The target is a DUF3077 domain-containing protein from Pseudomonas viridiflava.

Target sequence: QPLFSVNAGDSCEEALEHASVLTDCINKLTLQAGMNDDSSAAWAAHYLGDMVKAIIDDVTTSLQFPAEDRP

Starting minibinder: SERRERLEKSAEKIAETIVEEAKRKIEELEGEDGPAAEKRKKIAVEAAVKAIEVIAELFPDIDVEDLIEEVRSLLNN

A model of the two together, with the target as the first chain:
Amino acid sequence: QPLFSVNAGDSCEEALEHASVLTDCINKLTLQAGMNDDSSAAWAAHYLGDMVKAIIDDVTTSLQFPAEDRP
Amino acid sequence: SERRERLEKSAEKIAETIVEEAKRKIEELEGEDGPAAEKRKKIAVEAAVKAIEVIAELFPDIDVEDLIEEVRSLLNN
């Protein structure tokens, strides 16, 4: 099941904004993990990375195959 | 500005999505037995809480306390 519905251009732009916010969170979490030996922060960053990957794949699919997504 | 308002809405939706993904991971792990499964559940919950806390640090106007409590409760059931 897709993380966000991606049908048209506004949905793709919104999805990429989610990915941008997530990447900022990842940067903070990886810094915390390295500075504080905080394995929970490392796991959180990994978790968010999976979400970013899923978003980018959904956007890429929508942009590569727009005819299949049109009703 | 209008961009910041959109990013705040995005951050709220991301925090809610983190809660839903944590629930799915816990449901996946309930089919497994043993101390390794219990450790993975704890890691998933603590990772989700940390992620939500960082969102609140970036967007302090977003109230995430109910979402954090919801995620933590997954271990108490």

All structures here are computed, and every change in binding is a prediction rather than a measurement.

## Step 1: K50->Q

What K50->Q produces is much weaker predicted binding. K50, on the binder's second helix, forms a salt bridge with target D38 and rests against S40. The glutamine variant cannot be placed reliably, so its contacts are unknown, but losing the positive charge is a plausible cause. K50 stays.

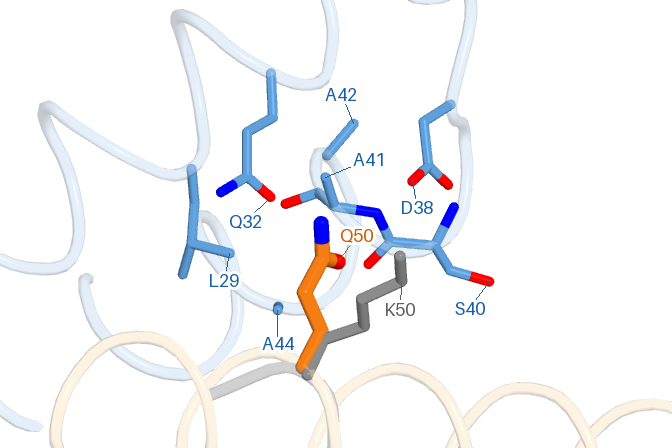
K50->Q overlaid on the earlier pose near target D38 and S40, with the old side chain gray, the new one orange and target residues blue. Only one of the repeated predictions is pictured each time, with dashes for its possible hydrogen bonds; the text counts only contacts that most of the models share.

## Step 2: A47->W/F59->Y

Next to the working design, the A47->W/F59->Y variant is predicted to bind better. In helix 2, A47 touches target W43 and A44, whereas tryptophan offers its broad face to W43. Loop residue 59 meets target V21 with either ring. Elsewhere, binder T17, K50 and E57 gain contacts, while I18 and I43 lose some. Neither substitution can be credited alone, and both carry forward.

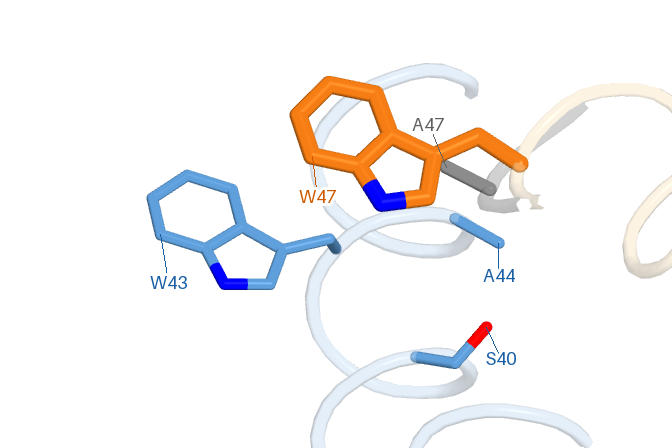
A47->W beside target S40, W43 and A44.

## Step 3: E12->I/E21->D

If E12->I/E21->D is applied, binding is expected to rise. Both sit in helix 1, where position 12 makes no lasting target contact before or after. E21 lies against target L3, while the shorter aspartate hydrogen-bonds to target Y47. That bond may explain the gain, although the pairing leaves this unproven. Both join the working design.

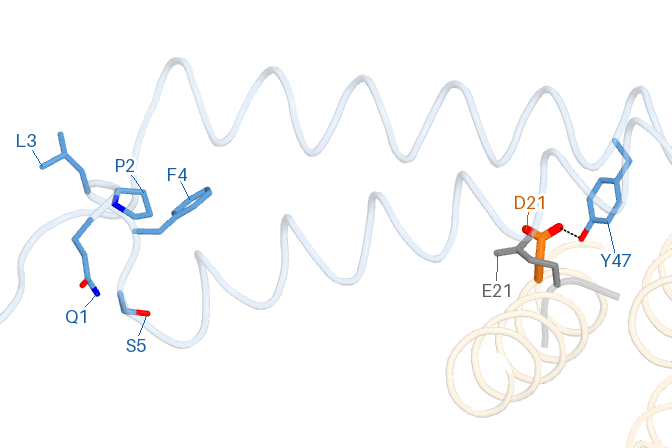
E21->D near target L3, F4 and Y47.

## Step 4: K13->S

K13->S produces essentially unaltered predicted binding. The helix 1 lysine leans on target H18, whereas serine only grazes F4 and H18. Binder W47 also picks up target H46. The lysine's contact seems dispensable, but with no clear gain, K13 stays.

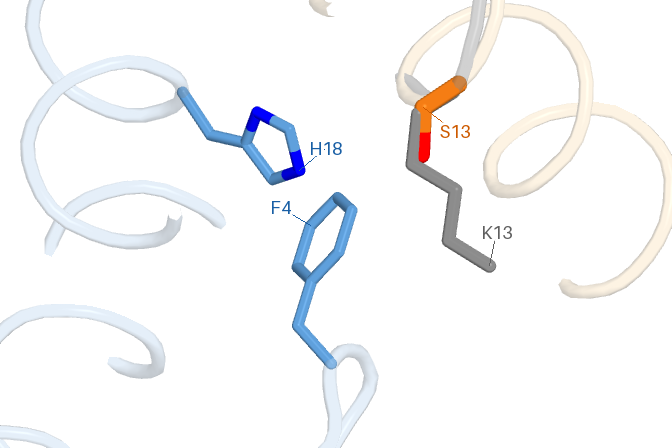
K13->S beside target F4 and H18.

## Step 5: R6->M/L58->S

Compared with the working design, R6->M/L58->S binds far worse in the prediction. In helix 1, methionine still touches target E17 but loses arginine's salt bridge to it. In helix 2, serine trades leucine's packing against target D24, C25 and K28 for hydrogen bonds to D24 and K28. Binder E57 also loses its hold on K28. The new bonds apparently cannot repay these losses, and the pair is dropped.

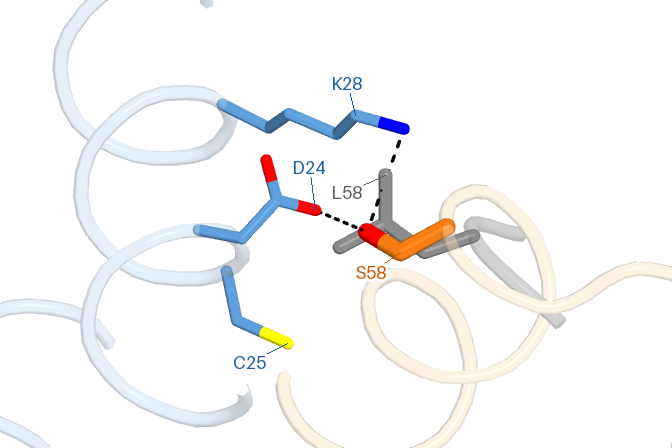
L58->S beside target D24, C25 and K28.

## Step 6: D21->S/L58->Y

With D21->S/L58->Y, binding is expected to fall sharply. The substitutions replace the aspartate bonded to target Y47 and the leucine against target D24, C25 and K28. No dependable pose emerges. Serine may be too short or tyrosine too bulky, but we cannot separate the two. Neither is kept.

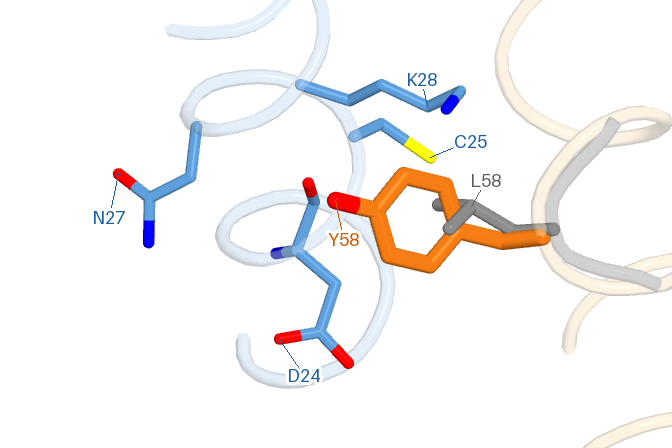
L58->Y overlaid on the earlier pose near target D24, C25 and K28.

## Step 7: K25->L

What K25->L yields is weaker predicted binding. This helix 1 lysine only brushes target Y47, and leucine finds no stable partner. Further away, binder W47 shifts from target Y47 toward S40 and A44, I18 gains target L48, and E57 loses its polar links to target K28 and Q32. The cost may be indirect, since the local contacts explain little. K25 stays.

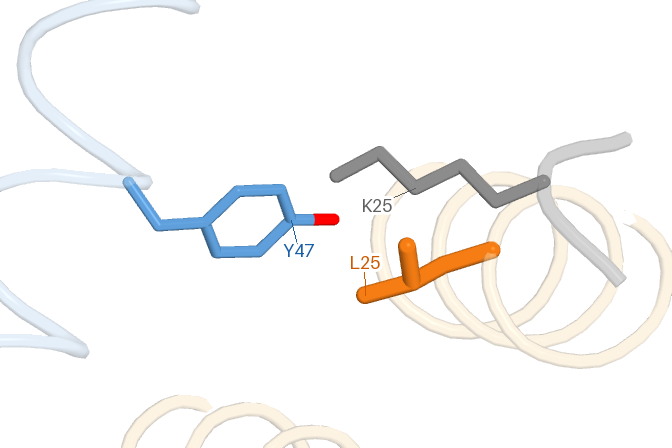
K25->L near target Y47.

## Step 8: R6->L/A51->I

Beside the working design, the R6->L/A51->I variant is predicted to bind much worse. L6 gives up the salt bridge and all steady contact with target E17. In helix 2, A51 fits against target Y47 and L48, while isoleucine meets A44 and L48. Binder K50 loses target A44, and E57 loses Q32. The missing charge, crowding at 51 or both could be responsible, and the pair is set aside.

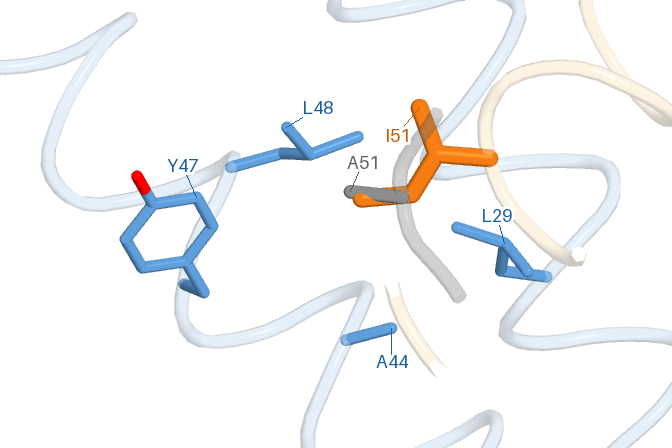
A51->I among target L29, A44, Y47 and L48.

## Step 9: I14->T/V54->L

If I14->T/V54->L is introduced, predicted binding drops steeply. I14 in helix 1 nestles against target H18, V21 and L22, and V54 in helix 2 against C25, K28 and L29. The variant docks differently, with T14 at target Y47 and L54 at L22, C25 and L48. A smaller, more polar residue at one site and a larger one at the other probably spoil the original fit. Both are discarded.

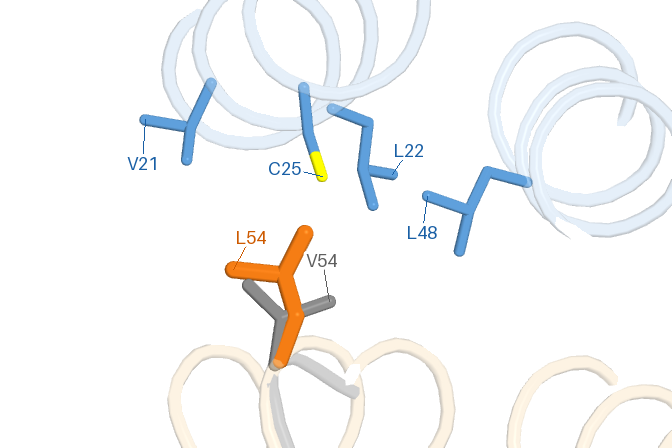
V54->L near target L22, C25 and L48, with the old binder overlaid on the new pose.

## Step 10: I55->N

I55->N produces far weaker predicted binding. The helix 2 isoleucine hardly reaches target C25, and asparagine actually makes fuller contact, although binder E57 loses its hydrogen bond to target Q32. These changes do not account for so large a loss. Perhaps isoleucine supports the binder's own core, where a polar amide would be costly. I55 stays.

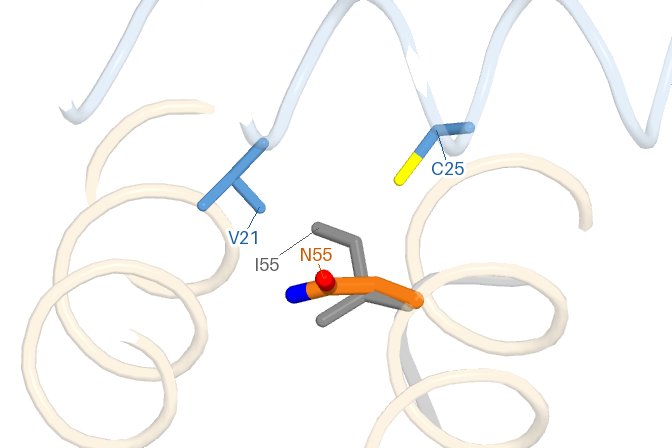
I55->N near target V21 and C25.

## Step 11: E57->D

Next to the working design, E57->D is predicted to bind about equally well. The helix 2 glutamate forms a salt bridge with target K28 and a hydrogen bond with Q32. Aspartate, one carbon shorter, still touches K28 but makes neither bond, suggesting that these links contribute little. E57 is retained.

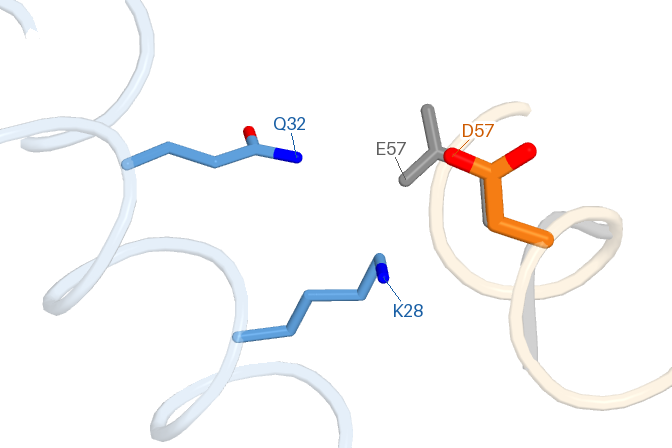
E57->D beside target K28 and Q32.

## Step 12: I14->Q

If I14->Q is applied, binding is expected to go down sharply. Isoleucine's contacts with target H18, V21 and L22 give way to a different pose, in which glutamine hydrogen-bonds to the backbone of target Y47. As with threonine, a polar side chain seems ill suited to this largely hydrophobic patch, and here it is the only change. I14 stays.

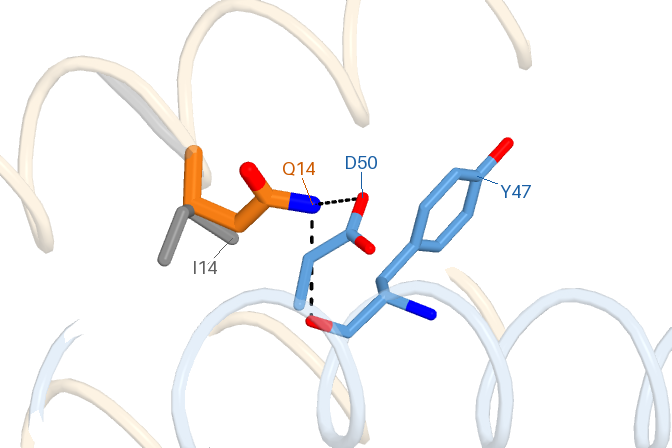
I14->Q near target Y47 and D50, with the old binder overlaid on the new pose.

## Step 13: W47->I

What W47->I brings is tighter predicted binding. Tryptophan lies against target W43 and Y47, and isoleucine keeps both while adding A44. A compact, branched side chain probably settles between these aromatic residues more neatly than a large rigid ring. I47 enters the working design.

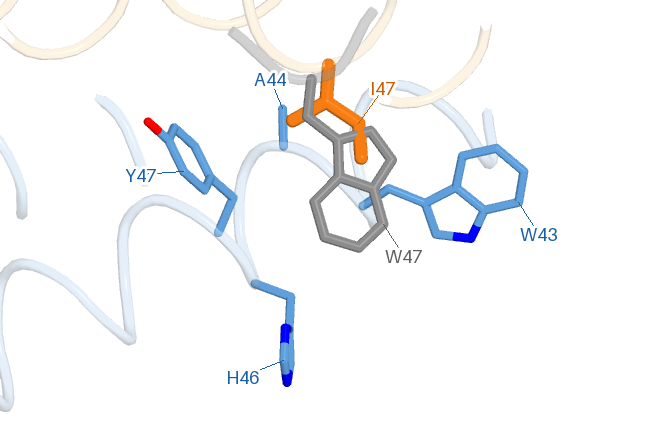
W47->I among target W43, A44 and Y47.

## Step 14: R6->L/A51->L

Against the working design, R6->L/A51->L is modelled to bind far worse. L6 scarcely reaches target E17 and cannot form a salt bridge. L51 extends alanine's contact with target L48 to A44 and Y47, but binder I47 loses W43 and Y47, and I18 loses Y47 too. Leucine may be displacing its neighbours, although R6 is again lost at the same time. The pair is rejected.

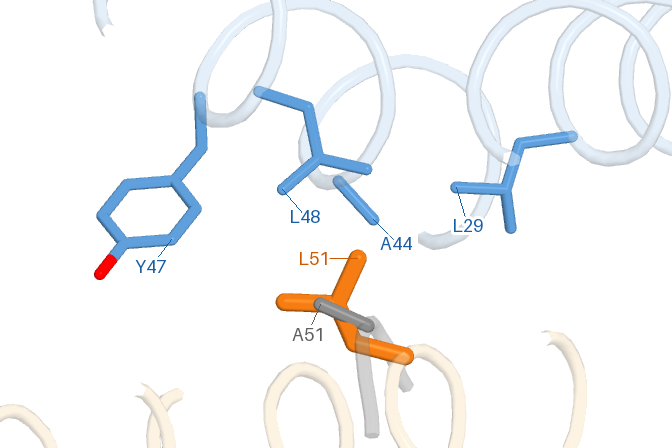
A51->L among target A44, Y47 and L48.

## Step 15: I14->W

With I14->W, predicted binding falls steeply. Isoleucine now contacts target F4, H18, V21 and L22. Tryptophan loses V21, reaches target M51 and I55, and hydrogen-bonds to H18, while binder K13 loses H18. Wider contact is no guarantee of a better fit: the site seems to select for isoleucine's shape as well as its hydrophobicity. I14 remains.

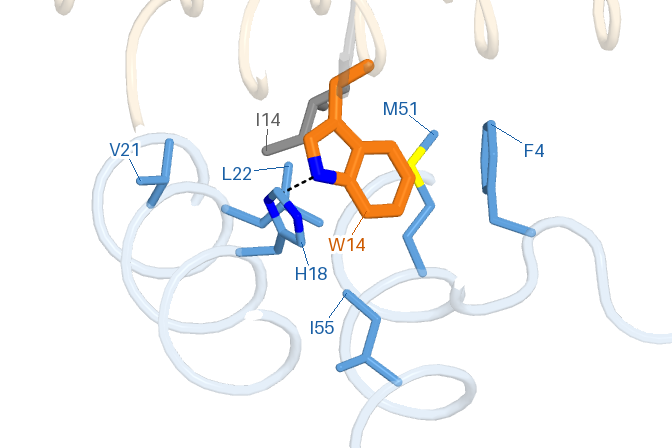
I14->W among target F4, H18, V21, L22 and M51.

## Step 16: S10->A/I47->A

S10->A/I47->A produces much weaker predicted binding. In helix 1, alanine still touches target H18 but lacks serine's hydrogen bond. A47 keeps target W43 and A44 but no longer reaches Y47. Binder T17 and I18 gain contacts, while E57 loses target Q32. Either trimmed side chain could explain the decline, and neither is adopted.

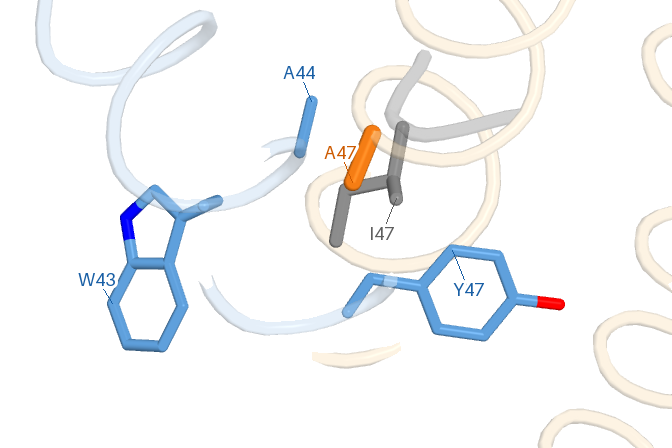
I47->A beside target W43, A44 and Y47.

## What the target wants

The best design carries E12->I/E21->D/A47->I/F59->Y and is predicted to bind far better than the start, with a confidently modelled interface.

Final sequence: SERRERLEKSAIKIAETIVEDAKRKIEELEGEDGPAAEKRKKIAVEIAVKAIEVIAELYPDIDVEDLIEEVRSLLNN

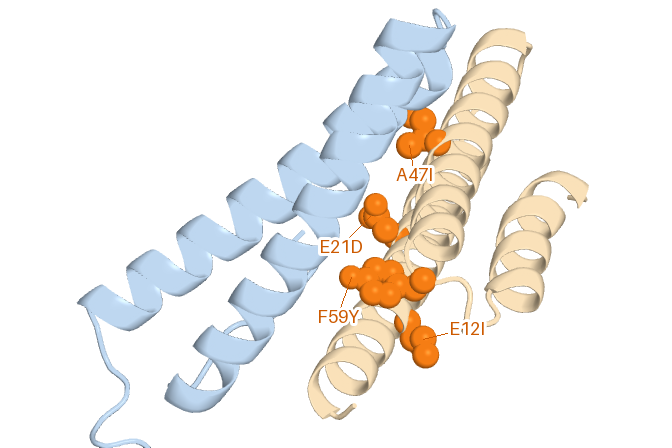
The final complex, with the target pale blue, the binder pale orange and side chains that differ from the start shown as orange spheres.

The predictions favor closely fitted, medium-sized hydrophobic side chains on both binder helices. The clearest cases are I14, against target F4, H18, V21 and L22, and I47, against target W43, A44 and Y47. They also favor keeping the binder's I55, for less obvious reasons. Paired substitutions give more tentative support to a small A51 by target L48, and to V54 and L58 around target C25 and K28.

Among polar contacts, the predictions most directly favor a positive K50 facing target D38. Binder R6 with target E17, S10 with H18, and D21 with Y47 also look worth keeping, though none is changed alone. Binder positions 13 and 57 tolerate serine and aspartate respectively.

The changes to avoid, on these predictions, are a polar or oversized residue at binder position 14, asparagine at 55, leucine at 25, loss of the charge at 50 and, probably, added bulk at 51.